# A two-helix binding face against a major tropism determinant domain

The surface covered by this binder is mostly beta strand, with a hydrophobic patch, an acidic edge and a polar flank of serines and threonines. It belongs to a bacterial major tropism determinant N-terminal domain-containing protein.

Target sequence: MSEIKIRRRSRDLPITLSTATASATTIRMEDFAGGVVELGTMSTNATSLQMWGASTDTGPYRRVYKTDGSVADITLAPSTTDGRIYALPDEVFALQFLRVVSATTNSTGTVGIVTLKS

Starting binder, 94 residues: SSRPELRAFMRIMNKLNREIKKVDPNISDEDLEDVRGQLVEIYMKDHDSEEEMIRAIDRALDEFLKKNPKKAKEFRKVFREFKREMRELWRRFH

Backbone model:
Amino acid sequence: MSEIKIRRRSRDLPITLSTATASATTIRMEDFAGGVVELGTMSTNATSLQMWGASTDTGPYRRVYKTDGSVADITLAPSTTDGRIYALPDEVFALQFLRVVSATTNSTGTVGIVTLKS
Amino acid sequence: SSRPELRAFMRIMNKLNREIKKVDPNISDEDLEDVRGQLVEIYMKDHDSEEEMIRAIDRALDEFLKKNPKKAKEFRKVFREFKREMRELWRRFH
Repeated sequence: MSEIKIRRRSRDLPITLSTATASATTIRMEDFAGGVVELGTMSTNATSLQMWGASTDTGPYRRVYKTDGSVADITLAPSTTDGRIYALPDEVFALQFLRVVSATTNSTGTVGIVTLKS
Repeated sequence: SSRPELRAFMRIMNKLNREIKKVDPNISDEDLEDVRGQLVEIYMKDHDSEEEMIRAIDRALDEFLKKNPKKAKEFRKVFREFKREMRELWRRFH
């Protein structure tokens, strides 16, 4: 008889940053309750990441807002010497699918790492 | 994939992006986003061998070269280094 194990699930995936939701990496959010995004060093004026959510993997995608009516964006603190880790906003964990979109073109083509935890 | 592996992949991909923009600062965001998306998808697939992964990468890079023929020689130099780095990544973690 095998022992039942209760584990926190973890999912790590690479994501791409773009300024358009159509070309952003689709992230399946089901079964996760928290997460972060890690970005490498950046020598640009990157400002924020936008959270776009959908009920299906193909969309439609809509901008995620907080209950106070402001956008659920990540404000970036880019560094030329260090990578940075940013918490995903709490609001995205009710979504089935997430796309993370850069507010500025200067981060286009950048790859980051999303880590999700149940 | 482990966190150290994903960090190495992130660094390789971000270097590739910078090197492509050095070759052609006016490269279309659409073409760059397209090849990047293909490379991320290739990396996340299970491959039976290093050579299977490199062949898939070559197909994506050749597609990019067809869309961007003007600087093809310079792009090929960048892509040789990228593939070398991806082979090293594979060997380190597989």

The binder's first helix runs from target Asp12 and Glu38 across Ile113 and Val111 to Gly109. Its second reaches from target Ser18 to Pro14. All structures and changes in binding here are predictions, not measurements. Each mutant is made from, and compared with, the best design so far; the replaced residues are always the binder's.

## The acidic edge and the polar flank

Assuming the binder acquires arginine 3 to alanine, the complex is predicted to be less stable. On the first helix, Arg3 forms a salt bridge with target Glu38 and a hydrogen bond to Thr115. Alanine can supply neither, and the mutant has no reliably modelled position on the target.

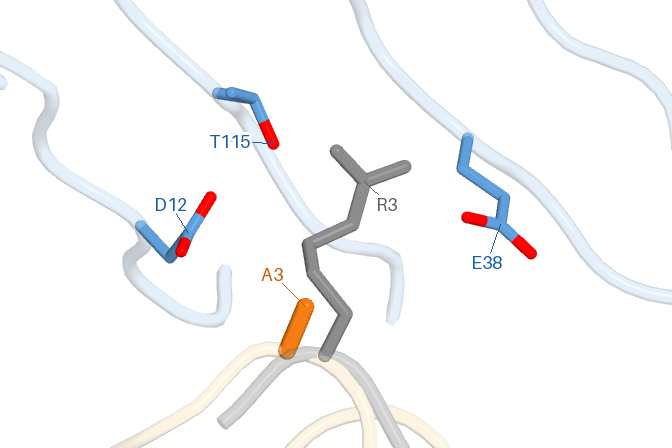
Arginine 3 to alanine near target Asp12, Glu38 and Thr115, with the old side chain gray, the new one orange and target residues blue. The close-ups each come from a single predicted structure, whose polar contacts are dashed; the description keeps to bonds found in a majority of the models.

For glutamate 33 to lysine, the predicted change in binding is a decrease. Glu33, on the second helix, lies against target Ser18 and Thr108 and hydrogen-bonds to Ser23. Lysine keeps only the Ser23 contacts. Arg3 also loses its bonds and sits near target Lys117, a like charge, suggesting that the binder shifts.

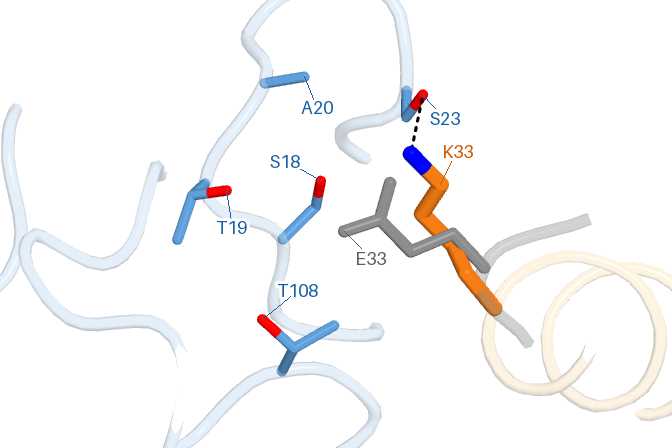
Glutamate 33 to lysine near target Ser18, Ser23 and Thr108.

Were the binder to take on both leucine 6 to arginine and glutamate 33 to arginine, the expected result would be a large loss of binding. Leu6, on the first helix, rests on target Asp12, Pro14 and Ile113, a partly nonpolar site that may resist a charge. The mutant's placement is uncertain, and neither replacement can be singled out.

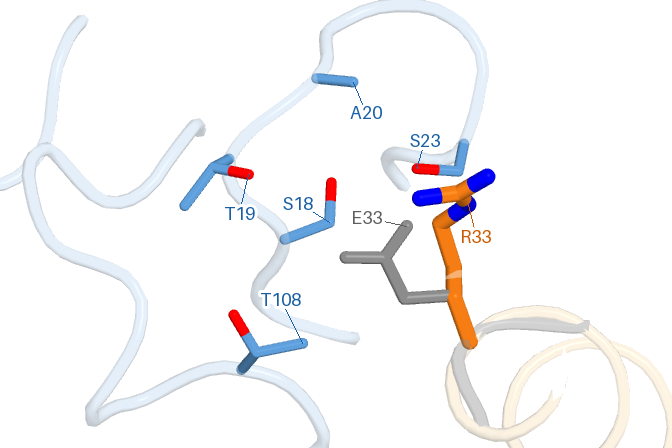
Glutamate 33 to arginine, laid onto the earlier design's pose, near target Ser18, Ser23 and Thr108.

Following arginine 7 to serine, the modelled complex shows greatly impaired binding. Arg7, one turn from Arg3, also pairs with target Glu38 and leans on Ile113. Serine is probably too short for either role, and no dependable binding arrangement emerges.

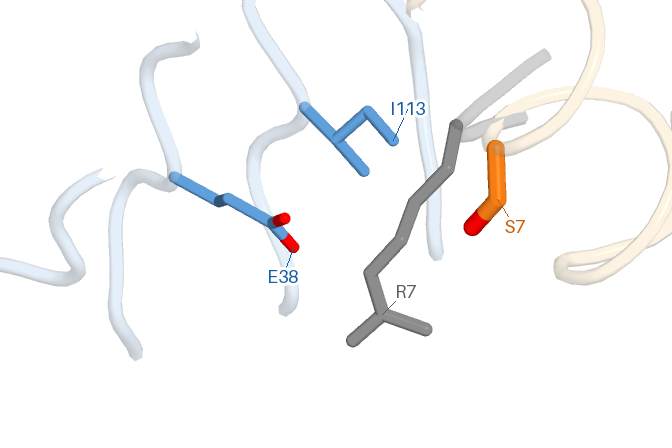
Arginine 7 to serine near target Glu38 and Ile113.

According to the prediction, the arginine 3 to tryptophan mutant binds far worse than the best design so far. Again the binder finds no convincing position. With both a small and a bulky replacement faring poorly, arginine's charge and hydrogen bonding seem to be what count.

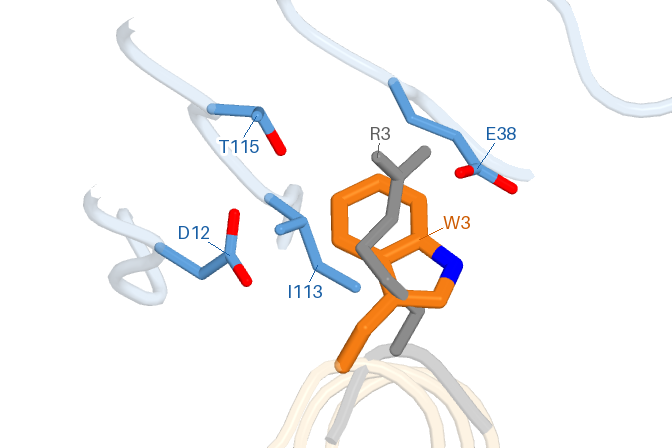
Arginine 3 to tryptophan near target Asp12, Glu38, Ile113 and Thr115.

## The central strands and their borders

With phenylalanine 9 to leucine and arginine 36 to serine together, the complex is predicted to be much more stable, and both are carried forward. On the first helix, Leu9 gives up phenylalanine's contact with target Pro14. On the second, Ser36 loses arginine's hydrogen bonds to target Thr16 and the Leu17 backbone but still touches Gly109.

Meanwhile, binder Asn17 gains a hydrogen bond to the target Gly109 backbone, and binder Val40 reaches target Val111. Smaller side chains may let the helices settle closer, though the credit cannot be divided between them.

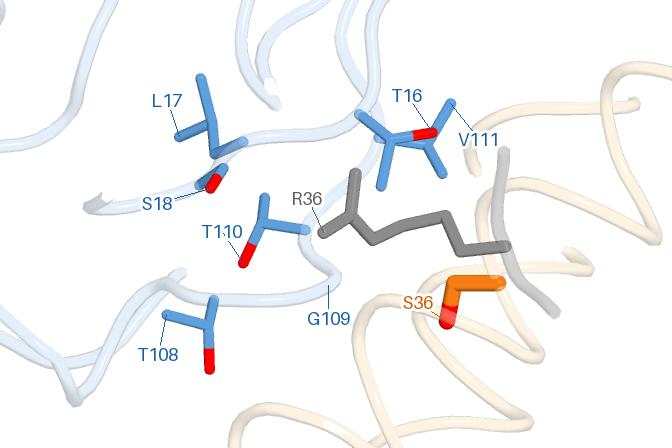
Arginine 36 to serine near target Thr16, Leu17, Gly109 and Val111.

The computed effect of valine 40 to phenylalanine is a large decrease in binding. From the second helix, Val40 touches target Pro14 and Val111; phenylalanine keeps only Pro14. The ring is probably too big to nestle between them.

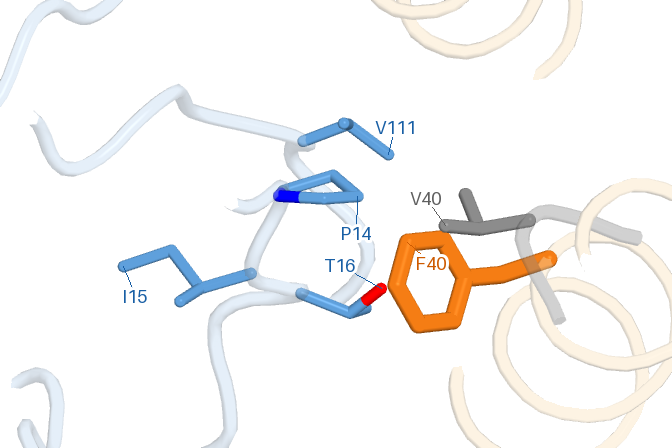
Valine 40 to phenylalanine near target Pro14 and Val111.

Combining arginine 7 to alanine with methionine 13 to leucine would give a predicted loss of binding. Ala7 loses the salt bridge to target Glu38 and only grazes Ile113, while Leu13, further along the first helix, preserves methionine's contact with target Val111. Position 7 is the likelier cause, but is not tested alone here.

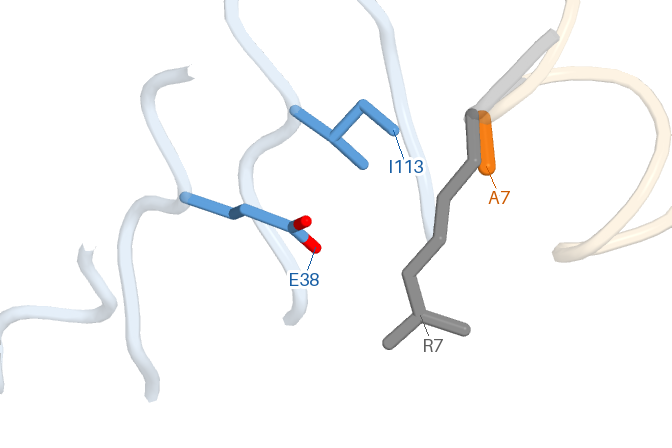
Arginine 7 to alanine near target Glu38 and Ile113.

After leucine 32 to valine, modelled binding is essentially unchanged, and leucine stays. Both side chains merely brush target Thr108 and Gly109 from the second helix, so shortening this one apparently costs little.

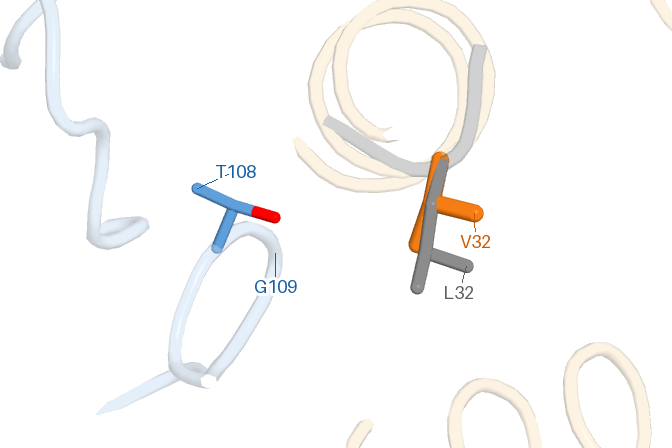
Leucine 32 to valine near target Thr108 and Gly109.

The mutant with leucine 6 to methionine and glutamate 33 to alanine is predicted to bind about as well as the best design so far, and is not kept. Flexible Met6 retains leucine's contacts with target Asp12, Leu13 and Ile113 and adds Pro14. Ala33 gives up hydrogen bonds to target Ser18 and Ser23. Either those bonds matter little or the two replacements offset each other.

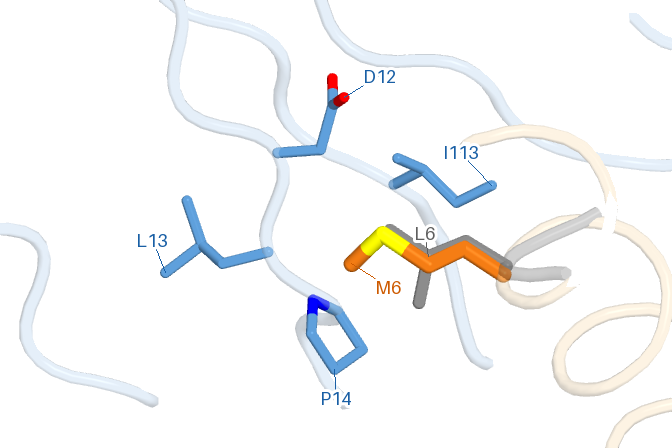
Leucine 6 to methionine near target Asp12, Leu13, Pro14 and Ile113.

If the binder acquires serine 36 to methionine, the complex is expected to be more stable, and this replacement is kept. Both residues touch target Gly109, but a longer, nonpolar chain may cover the exposed glycine better. Binder Asn17 switches its hydrogen bond from the target Gly109 backbone to that of Thr108, which binder Lys21 now also bonds.

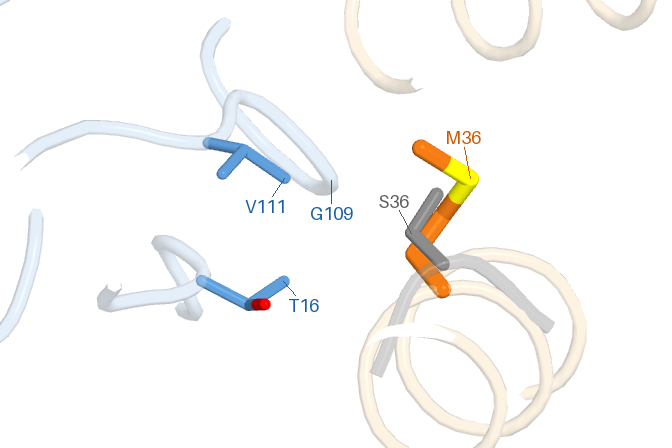
Serine 36 to methionine near target Thr16, Gly109 and Val111.

## Along the first helix and across to the flank

For arginine 7 to histidine, the prediction is no real change in binding, and arginine stays. Histidine exchanges the salt bridge to target Glu38 for a hydrogen bond and lies against Ile113. Set beside serine and alanine, this suggests that reaching Glu38 matters more than carrying a full charge.

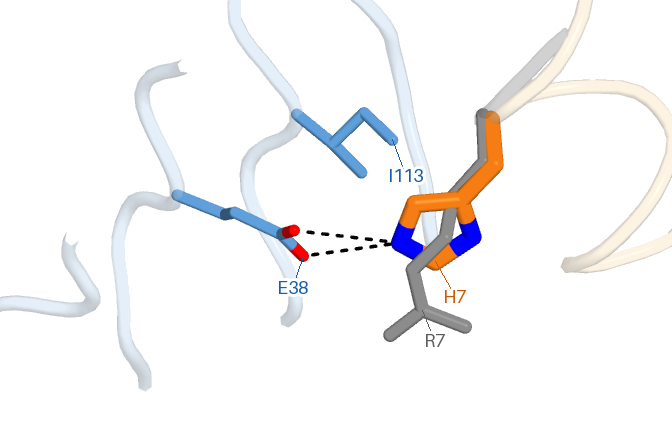
Arginine 7 to histidine near target Glu38 and Ile113.

Were the binder to take on leucine 9 to lysine and glutamate 33 to glutamine, a loss of binding would be expected. Neither residue at position 9 contacts the target consistently. Gln33 stays against target Ser18 but trades its hydrogen bond there for one to the Ser23 backbone. These contacts do not clearly explain the loss.

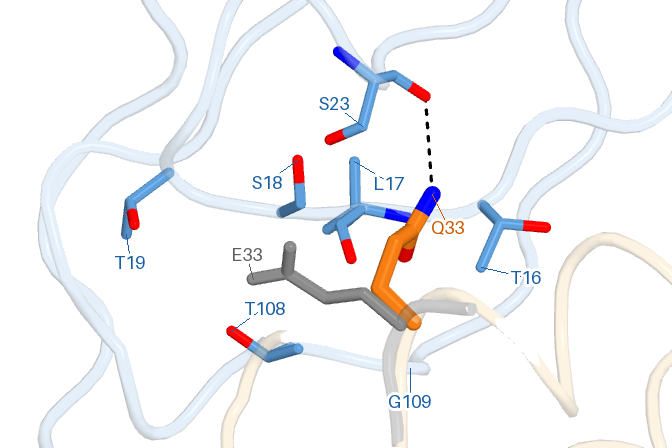
Glutamate 33 to glutamine near target Thr16, Ser18, Ser23 and Thr108.

Following methionine 10 to tyrosine, the modelled complex shows severely impaired binding. Met10 lies centrally on the first helix, over target Glu38, Val111, Gly112 and Ile113. Tyrosine gains a hydrogen bond to the target Gly40 backbone but leaves Glu38 and Gly112, while binder Leu6 loses target Ile113. The rigid ring probably disturbs a close fit.

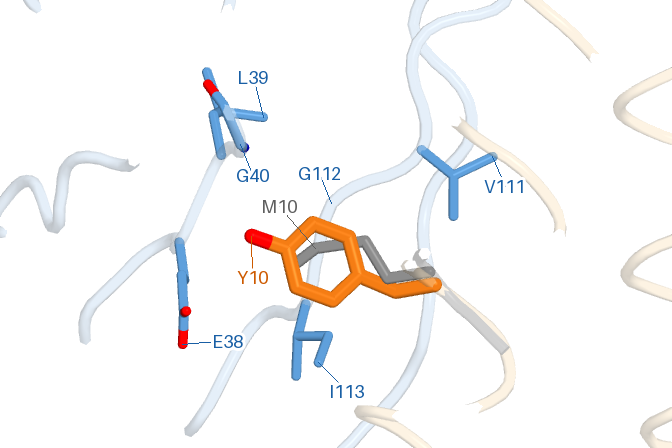
Methionine 10 to tyrosine near target Gly40, Val111, Gly112 and Ile113.

The leucine 6 to isoleucine mutant is predicted to bind far worse than the best design so far. Isoleucine keeps target Asp12, Pro14 and Ile113 and adds Leu13, so local contacts do not explain the drop. Further away, binder Asn17 and Lys21 lose hydrogen bonds to the target backbone at Thr108 and Asn106, respectively. Branching close to the main chain may tilt the helix.

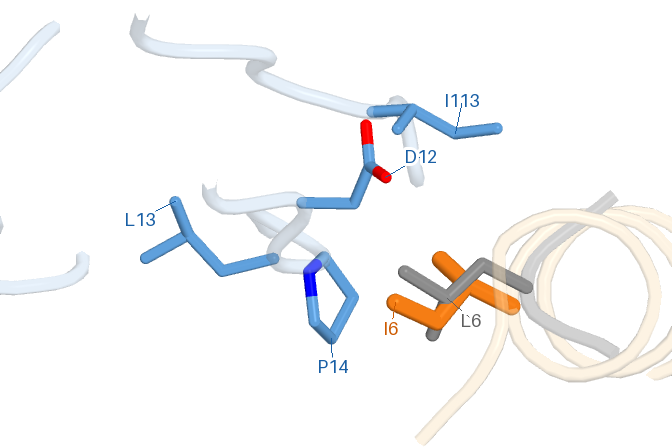
Leucine 6 to isoleucine near target Asp12, Leu13, Pro14 and Ile113.

Assuming the binder acquires glutamate 33 to valine, the complex is predicted to be more stable, and valine is carried forward. It keeps contact with target Ser18, losing the hydrogen bond there and the contact with Thr108. A compact nonpolar group may spare the cost of drawing a charged one away from water, while offering more surface than alanine.

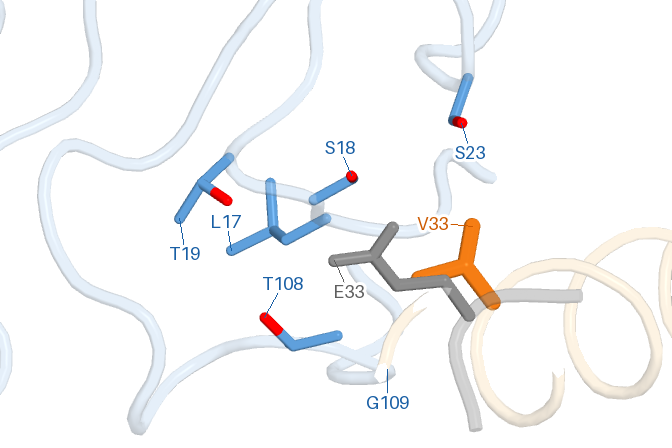
Glutamate 33 to valine near target Ser18, Ser23 and Thr108.

## The target's backbone from Thr108 to Val111

With asparagine 14 to serine, the computed change in binding is a decrease. Asn14, on the first helix, touches target Val111 and hydrogen-bonds to its backbone. Serine seems too short for that bond and only skims target Gly40 and Thr41. Binder Met36 also loses target Gly109.

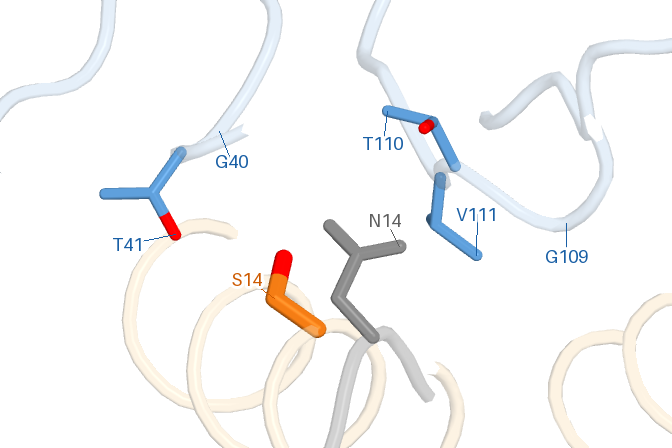
Asparagine 14 to serine near target Gly40, Thr41 and Val111.

Replacing leucine 32 with tyrosine would bring a predicted loss of binding. Both residues rest on target Thr108 and Gly109, but binder Asn17 loses its hydrogen bond to the target Thr108 backbone. Since the smaller valine is tolerated, crowding is a plausible cause.

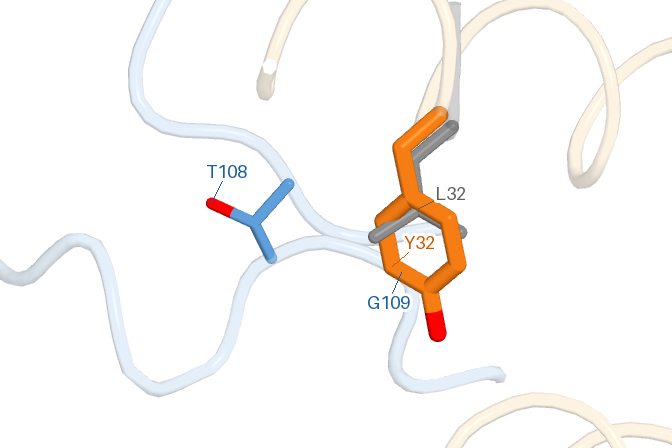
Leucine 32 to tyrosine near target Thr108 and Gly109.

## What this surface asks of a binder

The best design overall carries phenylalanine 9 to leucine, glutamate 33 to valine and arginine 36 to methionine, the last by way of serine. It is predicted to bind far better than the starting design, with a confidently modelled interface.

Final binder: SSRPELRALMRIMNKLNREIKKVDPNISDEDLVDVMGQLVEIYMKDHDSEEEMIRAIDRALDEFLKKNPKKAKEFRKVFREFKREMRELWRRFH

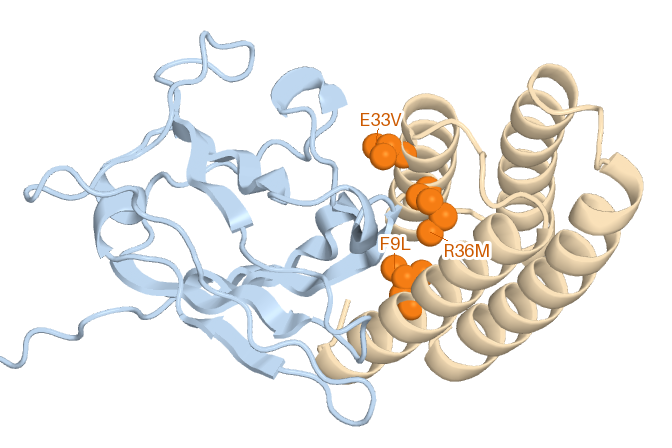
The whole final complex, with the target pale blue, the binder pale orange and side chains that differ from the start as orange spheres.

At the acidic edge, the predictions favor arginine at binder position 3, pairing with target Asp12 and Glu38, and arginine or histidine at 7 to reach Glu38. Over the hydrophobic patch of target Pro14, Val111 and Ile113, they favor nonpolar, nonaromatic residues: Leu6, Met10 and Val40. Binder Asn14, Asn17 and Lys21 supply hydrogen bonds to the target backbone, though only Asn14 is tested directly.

Toward the flank, the predictions prefer methionine at 36 over target Gly109, valine at 33 against target Ser18, and leucine or valine at 32. They disfavor losing the arginine at 3, short side chains at 7 or 14, isoleucine at 6, positive charge at 33, and aromatic rings at 10, 32 or 40.